Reading an antibody interface on a TetR-like C-terminal domain protein, one replacement at a time

The target is a TetR-like C-terminal domain-containing protein from an unclassified Bradyrhizobium, and the sequence shown may be only one domain of it. The binder is an antibody Fv with a heavy chain (HC) and a light chain (LC), each numbered sequentially from its first residue.

Target sequence: MSDPKAATFGRAIQIRVVALIKEILAATPGREAEDAERLSLLLWAATHGVISLQINKPTLRWPRATALVEELMRAMIRPGAAAS

Starting binder: VH: QVQLQESGPGLVKPSETLSLTCTVSGGSISNLLSTWGWIRQPPGKGLEWIGSIFYFGGALYNPSLKSRVTISVDTSKNQFSLKMNSMTAADTAVYYCARDERIFGGSDSIPLIRIFDYWGQGTLVTVSS VL: QSALTQPPSVSGAPGQRVAISCTGSSAYINDENGVHWYQQLPRTAPKLLIYGNNERPSGVPDRFSGSQSGTSASLVITGLQPEDEADYFCQSYDFSRYTTVFGTGTKVTVL

Predicted structure:
Amino acid sequence: MSDPKAATFGRAIQIRVVALIKEILAATPGREAEDAERLSLLLWAATHGVISLQINKPTLRWPRATALVEELMRAMIRPGAAAS
Amino acid sequence: QVQLQESGPGLVKPSETLSLTCTVSGGSISNLLSTWGWIRQPPGKGLEWIGSIFYFGGALYNPSLKSRVTISVDTSKNQFSLKMNSMTAADTAVYYCARDERIFGGSDSIPLIRIFDYWGQGTLVTVSS
Amino acid sequence: QSALTQPPSVSGAPGQRVAISCTGSSAYINDENGVHWYQQLPRTAPKLLIYGNNERPSGVPDRFSGSQSGTSASLVITGLQPEDEADYFCQSYDFSRYTTVFGTGTKVTVL
Repeated sequence: MSDPKAATFGRAIQIRVVALIKEILAATPGREAEDAERLSLLLWAATHGVISLQINKPTLRWPRATALVEELMRAMIRPGAAAS
Repeated sequence: QVQLQESGPGLVKPSETLSLTCTVSGGSISNLLSTWGWIRQPPGKGLEWIGSIFYFGGALYNPSLKSRVTISVDTSKNQFSLKMNSMTAADTAVYYCARDERIFGGSDSIPLIRIFDYWGQGTLVTVSS
Repeated sequence: QSALTQPPSVSGAPGQRVAISCTGSSAYINDENGVHWYQQLPRTAPKLLIYGNNERPSGVPDRFSGSQSGTSASLVITGLQPEDEADYFCQSYDFSRYTTVFGTGTKVTVL
């Protein structure tokens, strides 16, 4: 990535999402010590994958992108996710 | 518009447990950007945050109250509840439920803002023998 | 035991300017935390008035403004009106302890 504005935009989003994930982990018994930055990167990669697949495989029948992202967020940050 | 309504008894005896419920209408409680909070105000005094809960059951509490407070959520009823043990006269107050909302800040120095944007009407709880 | 301290009361005549301070530790008031303000009219629930130091929600008159510097924040009311007679509370969040705190409250009296 050679565009400094694009790198700054991505970091701005990451900082905000990390702040949210830290609050969620602090509120979740058994997950307080998990790495919020790592979870944020995993969620970002998963969201990118959802969008990329829908753009690059448009002939497949996809659920709505927002529904898939919501399911990913629930899977990654629900209280039971760390236990399973 | 989101509306919140407290319900529960207005009178509690000393040493007993307060139990309040907040019913949310006009919007879903199942939202990762919101927590659902309890705030109290003794007559003629200021506001004290009790705690806030995510819809999945994770909660954050005021450390000075944490040992005797439990907040819970029932997403099927779109409700959240407060239990507070060992009530004393000092716990006499108006109890509010409120939406504890997150706003992503416009600058990297303030990335996340927490505000209470919708409040119930409040319910007076008196602790008296 | 509040971490945010406000004067107990301020007063002014209609049309005047009043200012309400909110002071606290650097954990609650700093360049990385927004300070928020609530208006509580008599016998009503608090209502959000200012957020993020200086942002006004829709419907809040521009005679209400806020600022933050160091460990202090301020709410300013210009053109004071009789309906501004209320209690005003600041509020902040400590992101390291995940706690919300309200200020001690200020009663504004319109003379």

Both the structures and the binding outcomes in this document are computational predictions, not measurements, so whether any design really binds is unknown.

The first design carries HC I110N, in the long third heavy-chain loop, CDR-H3. I110 makes no steady contact with the target. So here's the deal with the I110N variant: it is predicted to bind the target better, and it becomes the current lead. N110 has no steady contact either, and nearby HC R114 keeps its salt bridge to the target's E23 but no longer lies against it. The contacts don't explain the gain; perhaps a polar side chain simply suits this spot better than a greasy one.

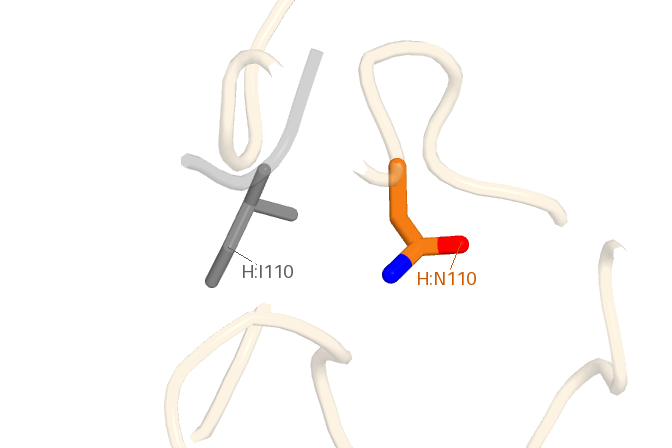
Close-up of HC I110N, with the old side chain in gray and the new one in orange; the old binder is laid onto the new pose, and no target residue (blue in these close-ups) is near enough to be drawn. Throughout, dashed lines are the polar contacts of just the one model drawn; the text follows the consensus of the predictions, so the two can differ.

Next comes HC L60F in CDR-H2. L60 rests against the target's A26 and A27, two small helix residues. With L60F in place, the binder is predicted to match the current lead, which stays as it was. F60 still covers both alanines and reaches E23 as well, but the backbone hydrogen bond between HC A59 and A27 disappears. The wider aromatic contact may be offset by that loss.

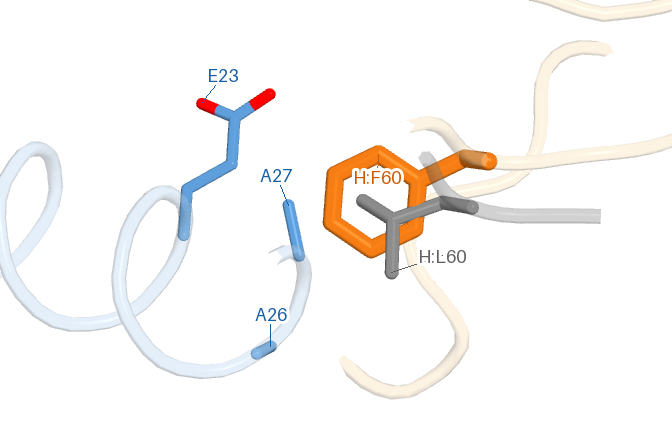
Close-up of HC L60F beside the target's E23, A26 and A27.

HC D100M swaps a charged residue for a greasy one early in CDR-H3. D100 has no steady contact with the target. If D100M is tested, it should come out level with the current lead, which is kept. M100 finds no steady partner either, although R114 again lies against E23. A side chain that meets nothing on the target probably has little to offer there.

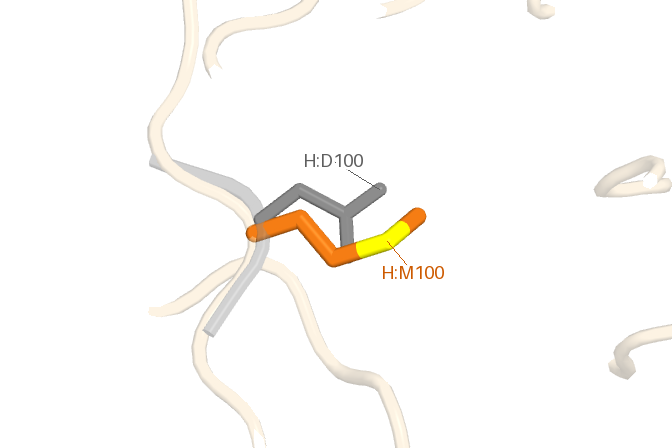
Close-up of HC D100M, where no target residue is close enough to be drawn.

The next design makes two replacements in CDR-H3, HC R102H and HC R114L. Both arginines form salt bridges with the target's E23. Predicted affinity for the target following R102H and R114L, with the current lead as reference, decreases sharply, so neither is carried forward. Neither new side chain is placed with any confidence. The likely problem is that E23 loses its positively charged partners, but the pair can't tell us which arginine matters more.

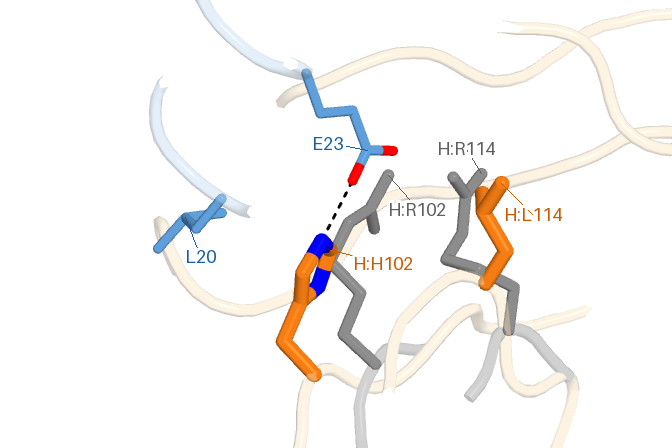
Close-up of HC R102H and R114L near the target's L20 and E23.

HC A59G trims a CDR-H2 residue to the smallest one available. A59 and the target's A27 are joined by a hydrogen bond between their backbones. So here's the deal with the A59G variant: it is predicted to bind the target about the same, and the current lead stands. G59 keeps that bond, and the backbone of HC G106 picks up one to R16. Since the contact runs through the backbone, the lost methyl group probably matters little.

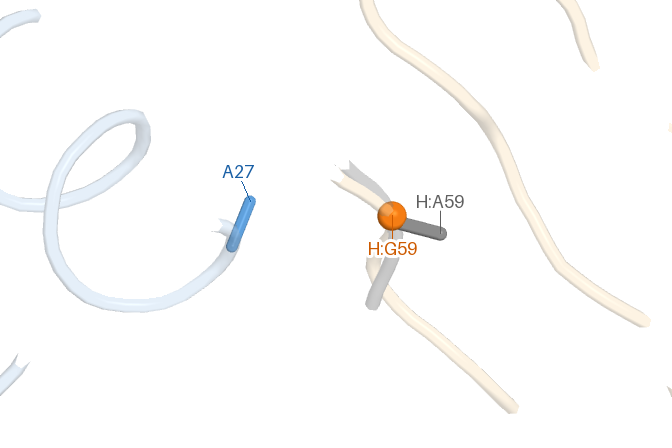
Close-up of HC A59G beside the target's A27.

Now two replacements arrive together: HC S30D in CDR-H1 and HC R102F in CDR-H3. S30 has no steady contact, while R102 forms a salt bridge with E23. With S30D and R102F in place, the binder is predicted to outbind the current lead, and both are carried forward. D30 gains a salt bridge to the target's R74, and its backbone hydrogen-bonds the same residue. F102 gives up E23 and settles against R16, A19 and L20. The new charge pairing at R74 is a plausible source of the gain, but this design alone can't separate the two changes.

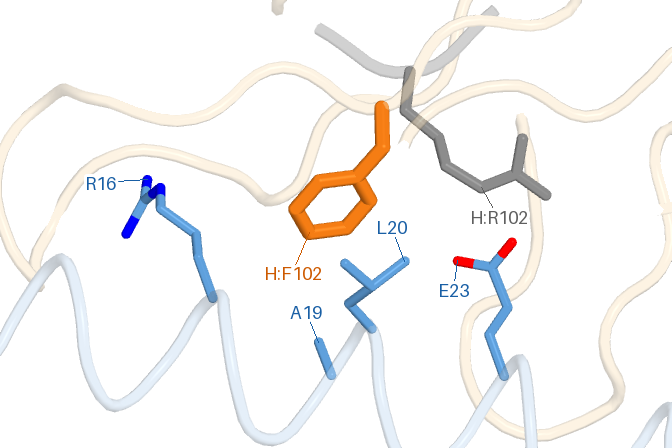
Close-up of HC R102F among the target's R16, A19, L20 and E23.

Four heavy-chain replacements follow: L32E in CDR-H1, and I103N, F104Y and L112Y in CDR-H3. L32 lies against the target's E70, M73 and R74; I103 only grazes R16; F104 covers I13, R16 and V17; L112 covers R16 and A19. If this combination is tested, it should come out far behind the current lead, which is retained. None of the four new side chains has a trustworthy position. One likely contributor is E32, which puts a negative charge where a greasy residue sat near E70 and M73, but no single change can be blamed.

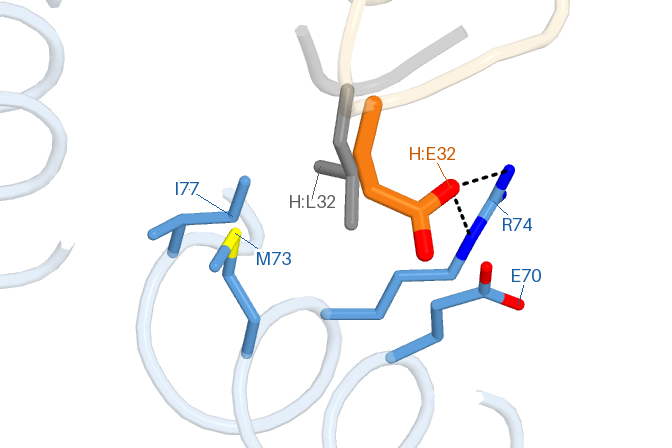
Close-up of HC L32E near the target's E70, M73, R74 and I77.

HC L60Y returns to CDR-H2, where L60 now rests against A27. Predicted affinity for the target following L60Y, with the current lead as reference, is maintained, and the lead doesn't change. Y60 covers A26 and A27, and its side chain hydrogen-bonds the backbone of E23 and A27. HC F56 also reaches A27 and G80, while HC F102 loses A19 and LC Y98 loses K22. The gains and losses may roughly cancel.

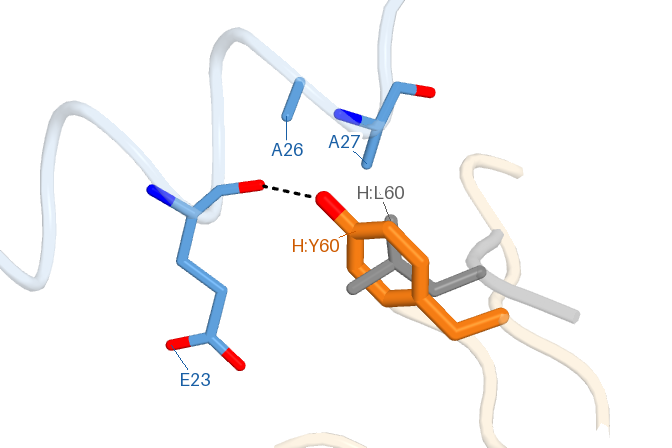
Close-up of HC L60Y beside the target's E23, A26 and A27.

The next design pairs HC N31T in CDR-H1 with LC Y93T in CDR-L3. N31 only brushes R74, whereas LC Y93 both hydrogen-bonds E23 and lies against it. So here's the deal with the N31T and Y93T variant: it is predicted to bind the target worse, and both are dropped. Neither threonine keeps a steady contact. Losing the tyrosine's hold on E23 is the likelier cause, though N31T needs a test of its own.

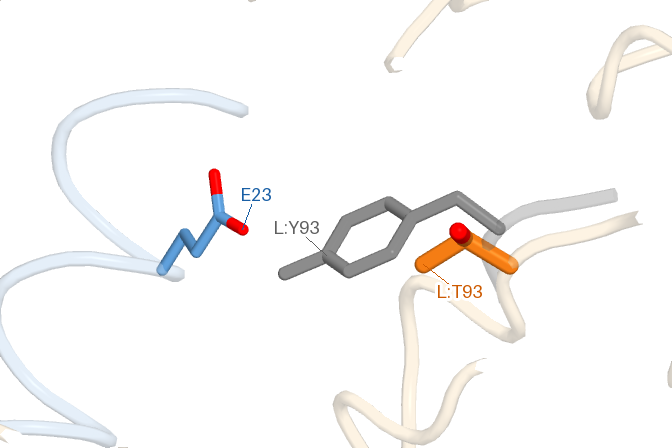
Close-up of LC Y93T beside the target's E23.

Here the replacements are HC F104Y, L112I and R114K in CDR-H3, plus LC F95L in CDR-L3. F104 covers I13, R16 and V17, L112 covers R16 and A19, R114 lies against E23 and forms a salt bridge with it, and LC F95 just grazes A19 and E23. With these four in place, the binder is predicted to underperform the current lead, and none is kept. K114 holds the salt bridge but not the broader contact. Y104 shifts to R16, V17 and L20, I112 moves from A19 to I15, and LC Y93 no longer lies against E23. Weaker coverage of E23 may contribute, but the four effects remain tangled.

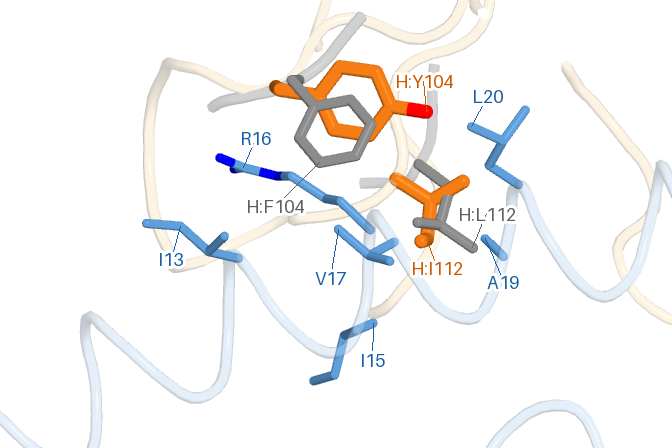
Close-up of HC F104Y and L112I among the target's I13, I15, R16, V17, A19 and L20.

HC N31T is now tried alone. As before, N31 only brushes R74. If N31T is tested, it should come out level with the current lead, which stays in place. T31 brushes R74 in the same way, so swapping one small polar residue for another probably changes little. This result points to LC Y93T as the costly half of the earlier pair.

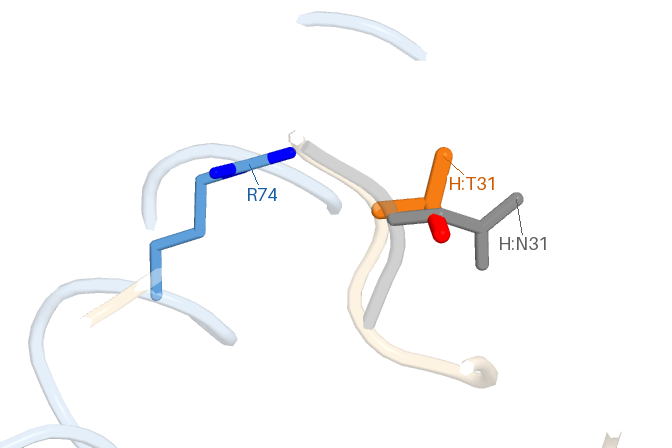
Close-up of HC N31T beside the target's R74.

Four more arrive together: HC D30Y in CDR-H1, HC F56W in CDR-H2, HC N110E in CDR-H3 and LC Y93F in CDR-L3. D30 holds R74 through a salt bridge and a backbone hydrogen bond, F56 covers I24 and P79, N110 now hydrogen-bonds R16 through its backbone, and LC Y93 bonds to and lies against E23. Predicted affinity for the target following these replacements, with the current lead as reference, decreases, so all four are set aside. Y30 still hydrogen-bonds R74 but has no charge to pair with it. W56 trades P79 for I77, E110 keeps the backbone bond, and LC F93 keeps only its packing. The lost salt bridge may be part of the cost, but the bundle hides each share.

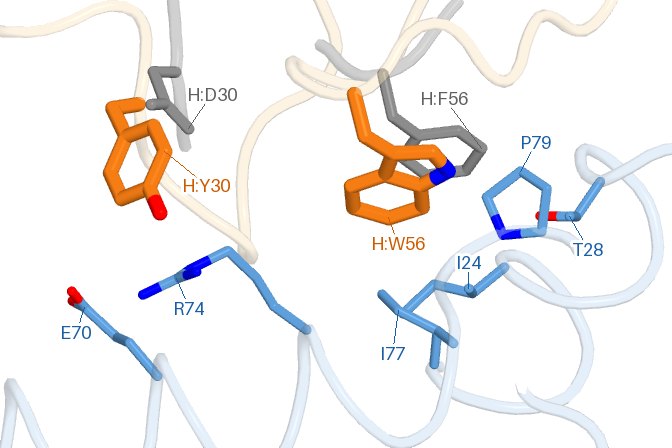
Close-up of HC D30Y and F56W near the target's I24, T28, E70, R74, I77 and P79.

HC F102R puts arginine back in CDR-H3, where F102 lies against R16, A19 and L20. So here's the deal with the F102R variant: it is predicted to bind the target about the same, and the current lead keeps F102. R102 recovers its salt bridge with E23 but gives up the greasy contacts, a trade that may come out even. It also teaches something about the earlier pair: with arginine restored, S30D is left as the change that likely carried that gain.

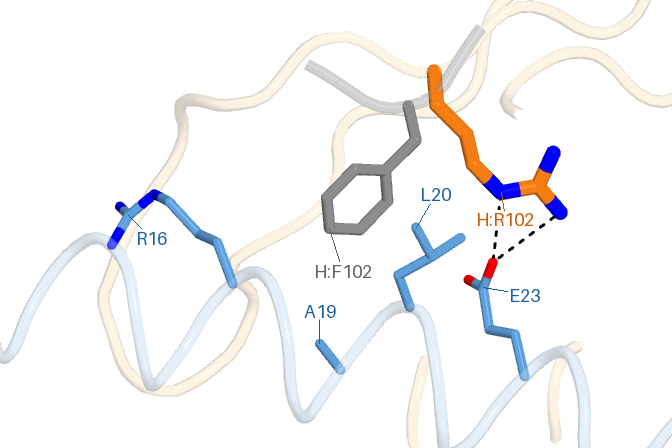
Close-up of HC F102R among the target's R16, A19, L20 and E23.

The next design combines HC Y55F and L60Y in CDR-H2, HC D108E in CDR-H3 and LC E55Q in CDR-L2. Y55 hydrogen-bonds R74, L60 rests against A27, D108 lies against R11 and A12, and LC E55 has no steady contact. With these four in place, the binder is predicted to outbind the current lead, and all are carried forward. F55 turns to P79, Y60 again bonds to the backbone of E23 and A27, and LC Q55 still meets nothing. E108 adds I15 and a salt bridge to R11, which its longer acidic side chain may favor. L60Y made no difference alone, so the gain probably needs one or more of the others.

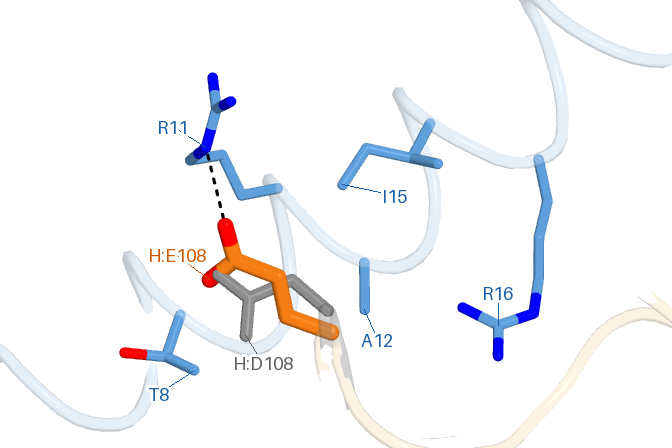
Close-up of HC D108E near the target's T8, R11, A12, I15 and R16.

Next are HC F55Y in CDR-H2 and HC E108P in CDR-H3. F55 rests against P79, and E108 covers R11, A12 and I15 while pairing with R11's charge. If F55Y and E108P are tested together, they should come out far behind the current lead, and neither is kept. Y55 merely brushes R74 and P79, P108 touches F9 instead, and the backbone of HC P111 loses its hydrogen bond to R16. Proline can't replace the lost charge at 108, and an earlier lead carried Y55 without trouble, so E108P is the likelier culprit, though not a proven one.

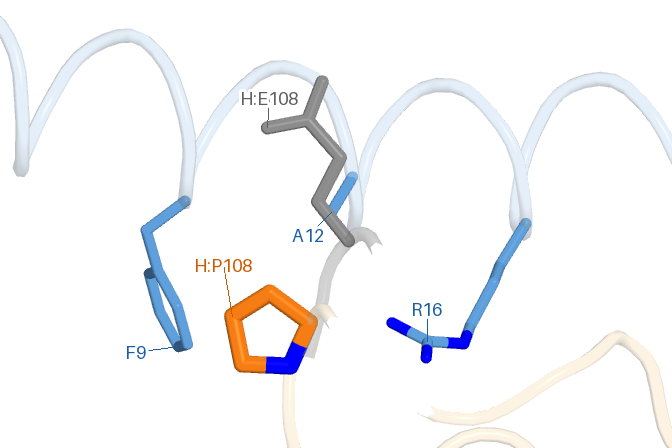
Close-up of HC E108P near the target's F9, A12 and R16, with the old binder laid onto the new pose.

The best design overall is therefore the one with HC S30D, Y55F, L60Y, R102F, D108E and I110N, plus LC E55Q. It is predicted to bind far better than the starting binder, with moderate confidence in its modelled interface.

Final binder: VH: QVQLQESGPGLVKPSETLSLTCTVSGGSIDNLLSTWGWIRQPPGKGLEWIGSIFFFGGAYYNPSLKSRVTISVDTSKNQFSLKMNSMTAADTAVYYCARDEFIFGGSESNPLIRIFDYWGQGTLVTVSS VL: QSALTQPPSVSGAPGQRVAISCTGSSAYINDENGVHWYQQLPRTAPKLLIYGNNQRPSGVPDRFSGSQSGTSASLVITGLQPEDEADYFCQSYDFSRYTTVFGTGTKVTVL

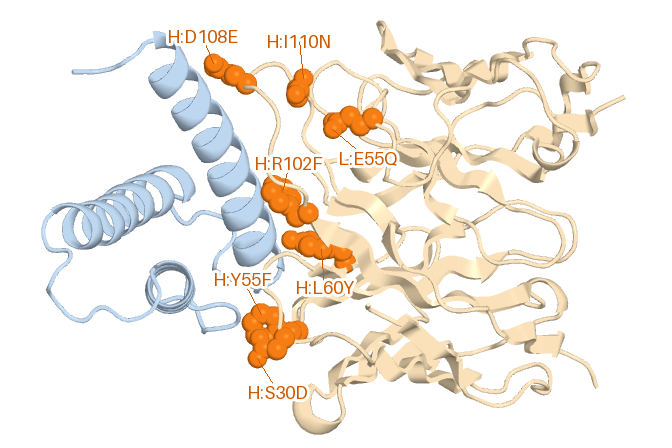
The whole final complex, with the target in pale blue, the binder in pale orange and the side chains that differ from the start as orange spheres.

What does this target want from a binder? The predictions favor matching its charges first. An acid at HC 30 suits R74, and glutamate at HC 108 appears to suit R11, though it was never tested alone. For E23, keep arginine at HC 114 and tyrosine at LC 93. Threonine at LC 93 is the clearest loss; the evidence on HC 114 comes only from bundles. HC 102 is flexible, since arginine and phenylalanine come out level.

Between those charges, the predictions favor greasy side chains at HC 32, 104 and 112, against M73, R16, V17 and A19. Replacements there fared badly, but always in company. At HC 60, leucine, phenylalanine and tyrosine are equally acceptable on their own, and at HC 59 glycine serves as well as alanine because the backbone does the work. HC 31 and 100 ask for little. Asparagine is favored over isoleucine at HC 110, for reasons the contacts don't show.

What to avoid, then, is stripping the positive charge that faces E23, shrinking LC Y93, and, more tentatively, placing an acid at HC 32 or a proline at HC 108.